Q: The target is the DUF5655 domain-containing protein from Rhizobium.

Target sequence: MTIENKMTGDFRSKPKTMEMAEKIITFTKGLGPSRQEIKGQMTFAGKRKFLWMWTYGGTGDGTLYLTVCLDREVKDPHFHYVKQTSPTRWNHHVVVKSLDQIESPWFKDLVKAGYDFANK

Starting minibinder: EVRSSEDVDVFVQFSEKGNMIVKASLSLESDSPELYVELPKGTENYKVEAYYKDGEIKIVIIKQ

Predicted structure:
Amino acid sequence: MTIENKMTGDFRSKPKTMEMAEKIITFTKGLGPSRQEIKGQMTFAGKRKFLWMWTYGGTGDGTLYLTVCLDREVKDPHFHYVKQTSPTRWNHHVVVKSLDQIESPWFKDLVKAGYDFANK
Amino acid sequence: EVRSSEDVDVFVQFSEKGNMIVKASLSLESDSPELYVELPKGTENYKVEAYYKDGEIKIVIIKQ
Repeated sequence: MTIENKMTGDFRSKPKTMEMAEKIITFTKGLGPSRQEIKGQMTFAGKRKFLWMWTYGGTGDGTLYLTVCLDREVKDPHFHYVKQTSPTRWNHHVVVKSLDQIESPWFKDLVKAGYDFANK
Repeated sequence: EVRSSEDVDVFVQFSEKGNMIVKASLSLESDSPELYVELPKGTENYKVEAYYKDGEIKIVIIKQ
């Protein structure tokens, strides 16, 4: 169900980005229970939020921004940045530019790790 | 440095101009408030703390 909000406006006229987001949403829901919320970005949460997805109005079709919260700092060239946000939490930022990235074992493992941390 | 209490989720993003934006929300159900601050370039050494007290989320910026 899509509701009108900032995120809906930012995704307008971006069918590739929308398809990418929908695939991530479907995969994430398949991992198990979580709460989905849409405000300035789309989020998934267990006991804590672990996944944020967004784009900007000025961003071209085919680019999706994503952050996963983990309980450790992971060093990997896929991340645009990693930022510690508490003694036990690190944001890991990925710029997604293809469906191949979303379908990769690396990306799926990342999202699953975020899900697993959020339900501890 | 960014630091949050356990009951506050923090999400760090950067604006198109490169300014760091720190967004904070409760780990509660839908409709929890989301507060944020945008830190201009040149404030990378500032400390940002986010916590929940007295029924609201607070974001404190501490100049070093």

All structures and binding outcomes here come from computation, not measurement.

In the first trial, what does V to D at binder position 8 do?

A: It is a predicted loss. V8, in the binder's first strand, hydrogen-bonds through its backbone to target R89. With aspartate, no reliable bound arrangement emerges, so there are no new contacts to compare. The starting design remains the parent, meaning the best design so far.

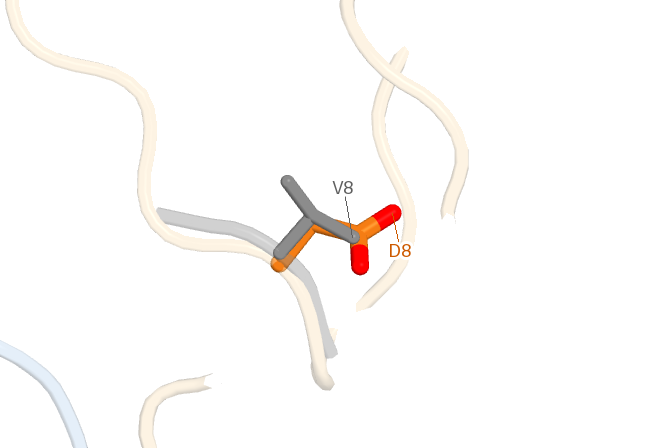
V to D at position 8, with the old side chain gray and the new one orange; target residues, blue in close-ups, are too distant to appear here. Only one of the repeated predictions is pictured each time, with dashes for its possible hydrogen bonds; only those that persist from model to model count as bonds in the text.

Q: What about Q to F at position 13 with E to L at position 16?

A: Together they are predicted to be very harmful. In the parent, first-strand Q13 rests against target W54, and loop residue E16 against target Y56. The variant cannot be placed with confidence, and neither change can be blamed alone.

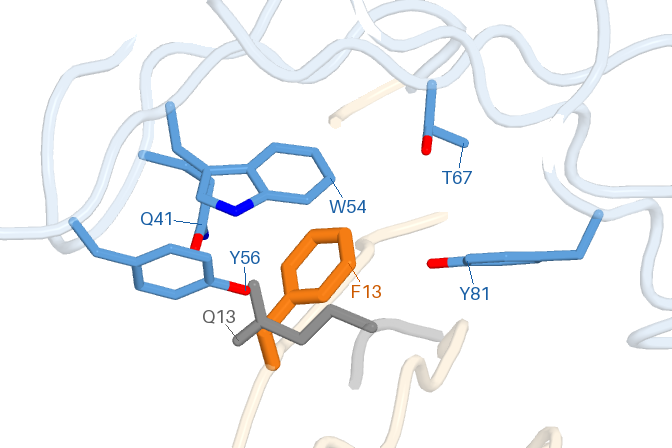
Q to F at position 13, overlaid on the parent's pose, with target Q41, W54, Y56, T67 and Y81.

Q: And S to D at position 4 with F to Y at position 11?

A: This pair gives a predicted loss. The binder's loop residue S4 hydrogen-bonds to target T85 and R89, whereas aspartate finds no lasting partner. In the first strand, F11 lies against target Q41, W52, W54 and T67; tyrosine adds a hydrogen bond to Q41 but leaves W54 and T67. Either change could be responsible.

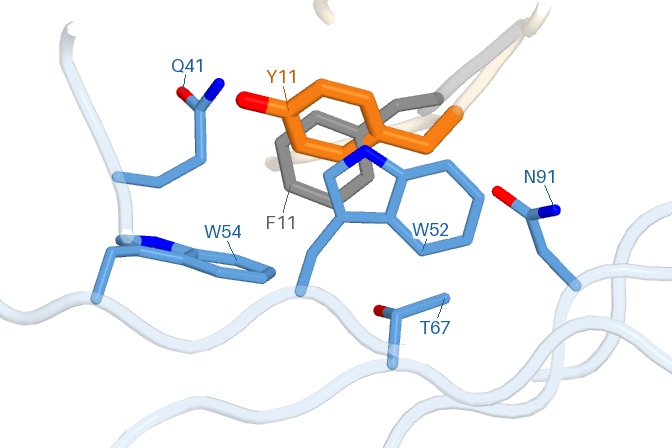
F to Y at position 11, among target Q41, W52, W54, T67 and N91.

Q: How does S to D at position 15 fare?

A: It is predicted to be harmless, with no gain. Neither residue at this first-strand position steadily touches the target. Binder F14 loses its backbone hydrogen bond to target Y56, apparently at little cost. The parent stays.

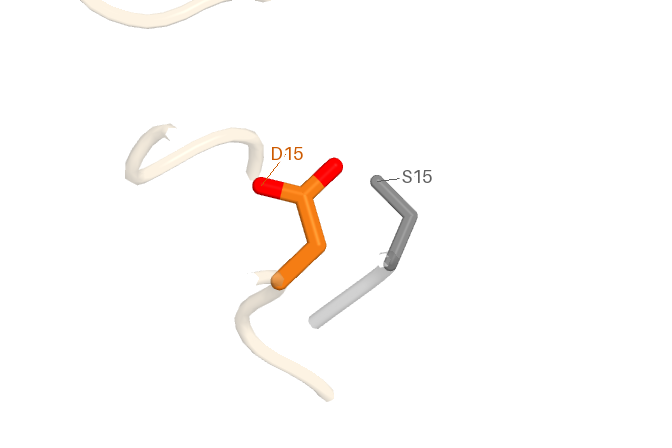
S to D at position 15, with no target residue near enough to show.

Q: What comes of F to L at position 11?

A: A large predicted gain, and this variant becomes the parent. Leucine keeps phenylalanine's contacts with target Q41, W52, W54 and T67. Elsewhere, the backbones of binder L26 and D31 gain hydrogen bonds to target K49 and K39, respectively. A smaller, more flexible hydrophobic side chain may fit better beside the tryptophans and let the rest of the binder settle.

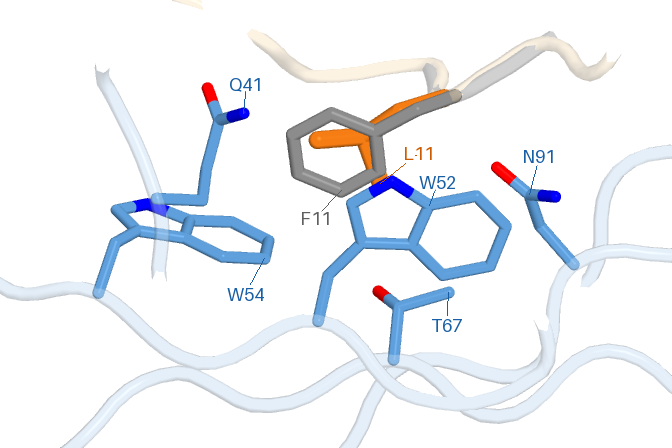
F to L at position 11, among target Q41, W52, W54, T67 and N91.

Q: Does L to M at position 26 make a difference?

A: The change is predicted to be neutral and is not kept. This second-strand residue bonds to target K49 through its backbone, which methionine does just as leucine does.

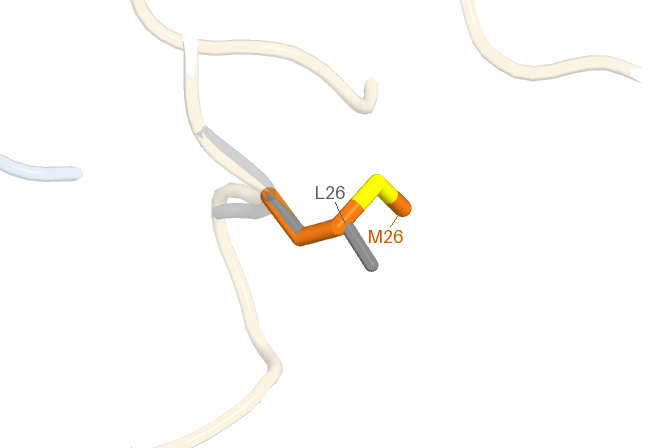
L to M at position 26, with no target residue within drawing range.

Q: What happens with R to M at position 3 and V to P at position 12?

A: They are predicted to be harmful. Binder loop position 3 moves from target P87 to T85 and S86. First-strand V12 makes backbone hydrogen bonds to target Y81 and N91 and touches K83, while proline only grazes W54, Y81 and N91. Proline lacks a backbone NH and suits strands poorly, a plausible cause, though the trial does not isolate it.

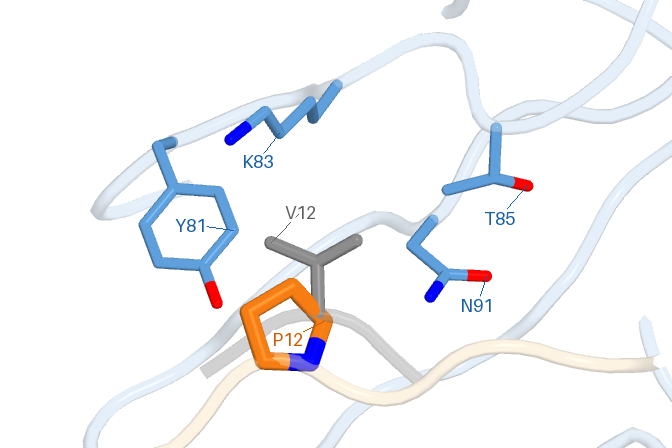
V to P at position 12, near target Y81, K83, T85 and N91.

Q: And V to Y at position 12 with L to N at position 28?

A: The result is a large predicted loss. Tyrosine leans on target Y81, K83 and T85 and keeps the backbone bond to Y81, but not the one to N91. Binder V2 and S4 also lose contacts with target T85. In the loop, N28 touches target K47 as leucine does. The bulky ring may displace the strand, but the asparagine cannot be ruled out.

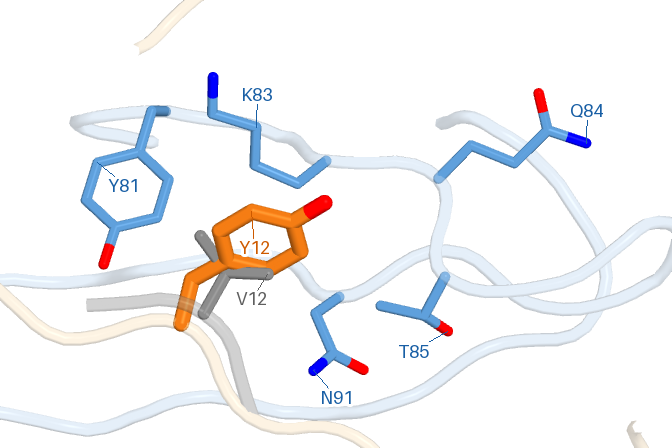
V to Y at position 12, near target Y81, K83, Q84, T85 and N91.

Q: What about S to Y at position 27 with S to E at position 32?

A: These loop changes are predicted to be harmless, and the parent stands. Position 27 trades a backbone hydrogen bond to target R35 for contact with R48, while position 32 keeps its backbone bond to target K39. Binder D9 switches its salt bridge from target R89 to R48. Such exchanges may roughly cancel.

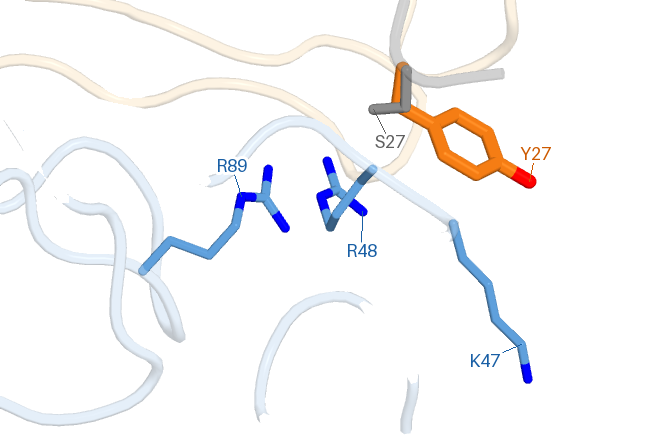
S to Y at position 27, beside target K47, R48 and R89.

Q: How does L to Q at position 28 turn out?

A: Neither gain nor loss is predicted, so leucine stays. Glutamine preserves the contact with target K47 and adds a hydrogen bond to its backbone. A polar group gives up water to form such a bond, which may leave little net benefit.

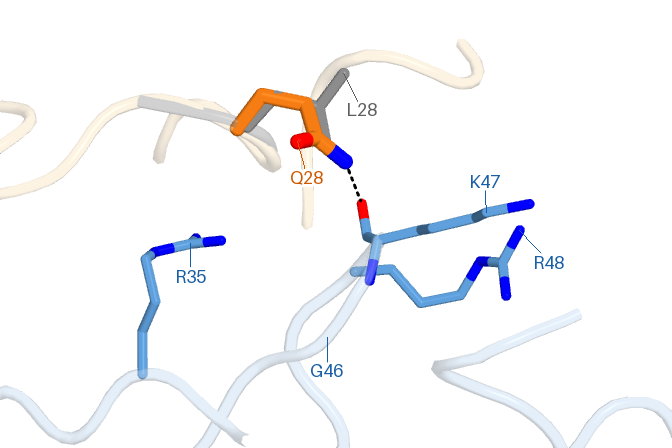
L to Q at position 28, beside target R35, G46, K47 and R48.

Q: What does L to N at position 11 do?

A: It brings a predicted loss. Asparagine still touches target W52, W54 and T67, and now hydrogen-bonds to Q41 and T67, while binder K23 and E34 lose their bonds to target Q41. Since asparagine is close to leucine in size, the result suggests that this tryptophan-lined site prefers a nonpolar occupant.

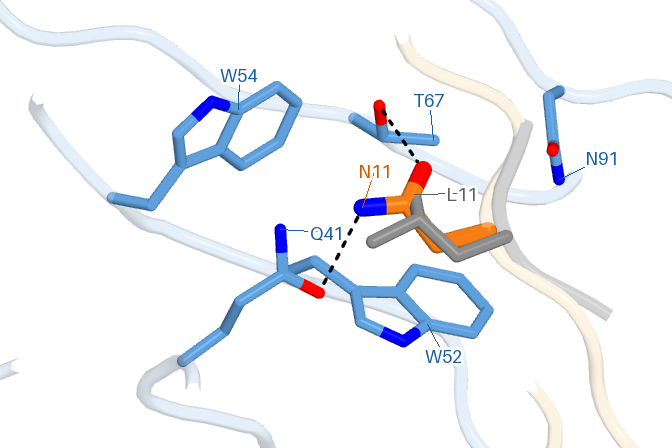
L to N at position 11, among target Q41, W52, W54, T67 and N91.

Q: And V to Y at position 8?

A: That is predicted to be very harmful. The backbone bond to target R89 survives and tyrosine reaches target S86, but binder V2 and S4 lose contacts with target T85. With aspartate also unfavorable here, a compact, nonpolar, strand-forming residue may suit this position best.

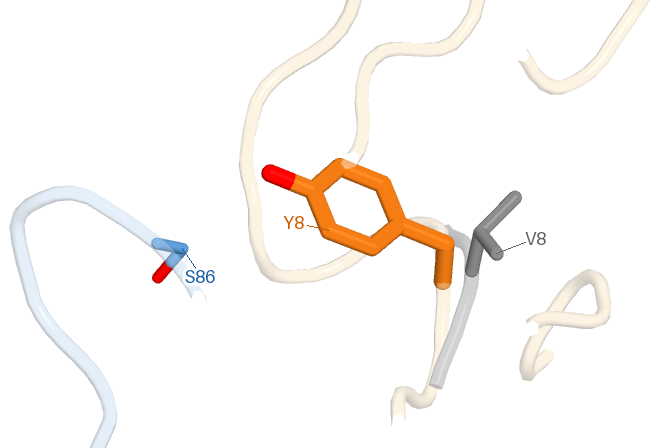
V to Y at position 8, next to target S86.

Q: What follows from L to G at position 28 with S to E at position 30?

A: The pair is predicted to be helpful, and both loop changes join L11 in the new parent. Where leucine rests against target K47, glycine forms a backbone-to-backbone hydrogen bond with it. Position 30 goes from hydrogen-bonding target R35 to lying against it. Glycine's flexibility may let the loop approach more closely, though the credit cannot be divided. Binder V2 and S4 lose contacts with target T85 here too, so those appear dispensable.

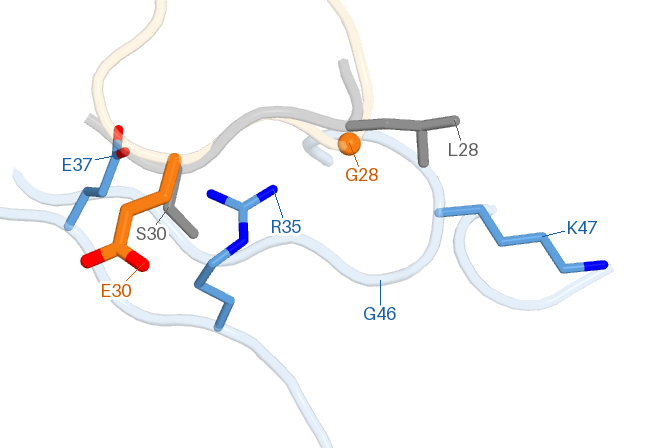
L to G at position 28 and S to E at position 30, with target R35, E37, G46 and K47.

Q: How about L to S at position 11 with F to Y at position 14?

A: The predicted loss is large, and the binder shifts on the target. Of leucine's target partners Q41, W52, W54 and T67, serine retains only W52. First-strand Y14 keeps phenylalanine's contact with target Y81 and adds a backbone bond to Y56. Small, polar serine probably leaves the tryptophan site underfilled, although the tyrosine may contribute.

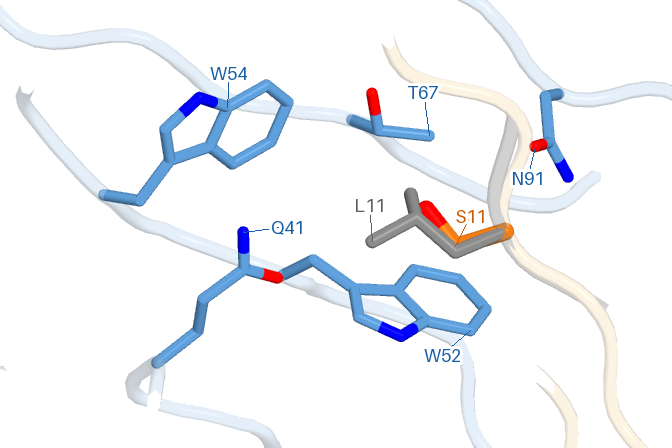
L to S at position 11, among target Q41, W52, W54, T67 and N91.

Q: What is the effect of Q to W at position 13?

A: It is predicted to be harmless but is not carried forward. Glutamine touches target W54, and tryptophan spreads across Q41 and Y56 as well. Meanwhile, binder L11 loses touch with target W54 and binder D9 loses its salt bridge to target R89, possibly offsetting the added surface.

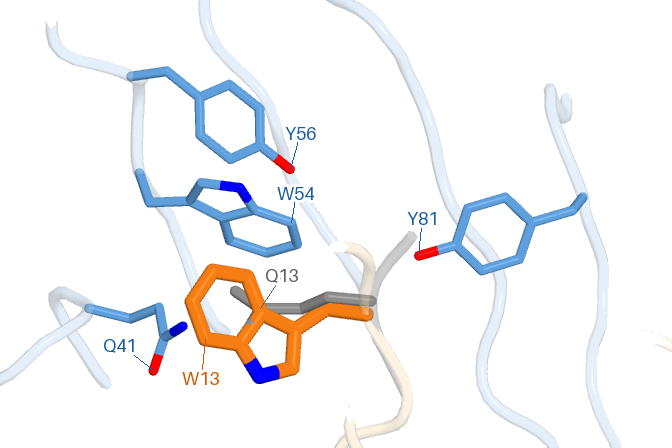
Q to W at position 13, near target Q41, W54, Y56 and Y81.

Q: And E to Q at position 30?

A: Predicted binding is essentially unchanged, so glutamate stays. Both side chains lie against target R35, which suggests that the negative charge matters little, even beside an arginine.

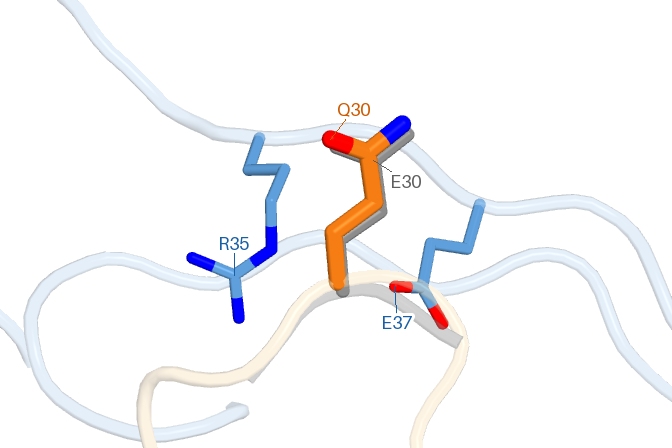
E to Q at position 30, beside target R35 and E37.

Q: How does Q to N at position 13 compare with the parent?

A: It is a predicted loss. Both amides touch target W54, so the contacts do not explain the difference. Asparagine is one carbon shorter and may reach the ring less comfortably.

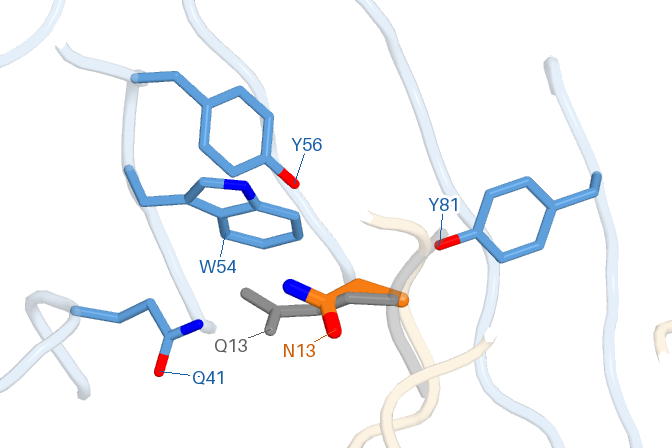
Q to N at position 13, near target Q41, W54, Y56 and Y81.

Q: What about Q to I at position 13 with E to F at position 16?

A: This combination is predicted to be very harmful. The parent's Q13 and E16 meet target W54 and Y56, but the variant yields no dependable placement. As with the earlier pair at these positions, making both hydrophobic is unfavorable despite their aromatic partners.

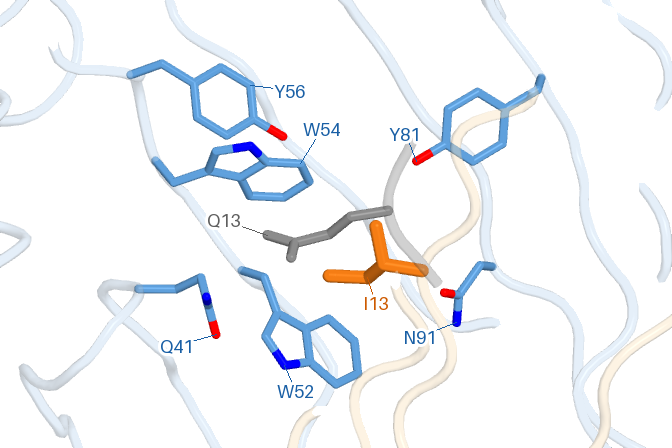
Q to I at position 13, overlaid on the parent's pose, with target Q41, W52, W54, Y56, Y81 and N91.

Q: And Q to V at position 13 alone?

A: A large predicted loss follows. Valine still touches target W54, but binder E6, E16 and S27 lose contacts with target R89, Y56 and R48, respectively, while the binder's N-terminus regains contact with target T85 and P87. Since tryptophan is tolerated and asparagine is not, valine's short, branched shape may be the problem.

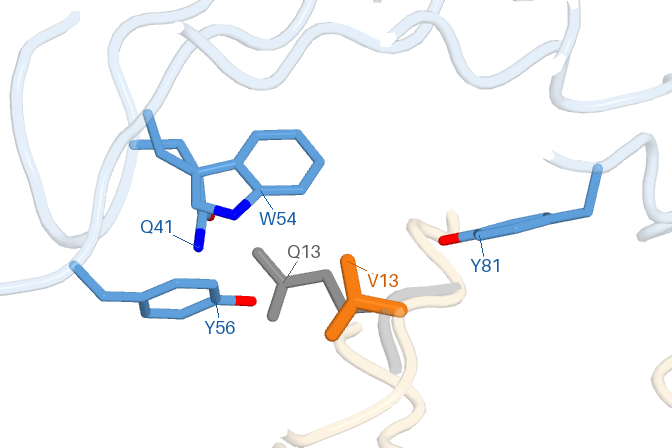
Q to V at position 13, near target Q41, W54, Y56 and Y81.

Q: Which design is best overall?

A: The one carrying F to L at position 11, L to G at position 28 and S to E at position 30. It shows a large predicted gain over the start, and its interface is modelled with confidence.

Final sequence: EVRSSEDVDVLVQFSEKGNMIVKASLSGEEDSPELYVELPKGTENYKVEAYYKDGEIKIVIIKQ

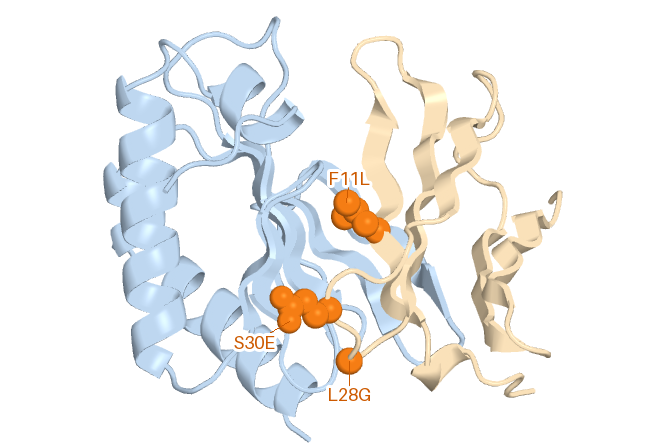
The whole final complex, with the target pale blue, the binder pale orange and the side chains that differ from the start as orange spheres.

Q: What does this target want from a binder?

A: The predictions favor a first strand whose backbone, at binder V8, V10 and V12, hydrogen-bonds to target R89, N91 and Y81. Along that strand, D9 forms a salt bridge with target R89 and F14 rests on target Y81. The clearest preference is at binder position 11, for a medium-sized nonpolar side chain, leucine, against target Q41, W52, W54 and T67. Position 13 appears to need reach toward target W54, which glutamine or tryptophan supplies.

In the loop facing target K47 and R35, the predictions favor binder G28 together with glutamate or glutamine at position 30. Positions 15 and 26 tolerate the replacements tried.

They disfavor aspartate or tyrosine at position 8, phenylalanine or asparagine in place of L11, and short side chains at position 13. On the weaker evidence of paired changes, they also argue against serine or tyrosine at position 11, proline or tyrosine at position 12, and hydrophobic residues at both 13 and 16. Added hydrogen bonds or wider contact do not by themselves bring a predicted gain; the fit of each side chain along the strand seems to matter more.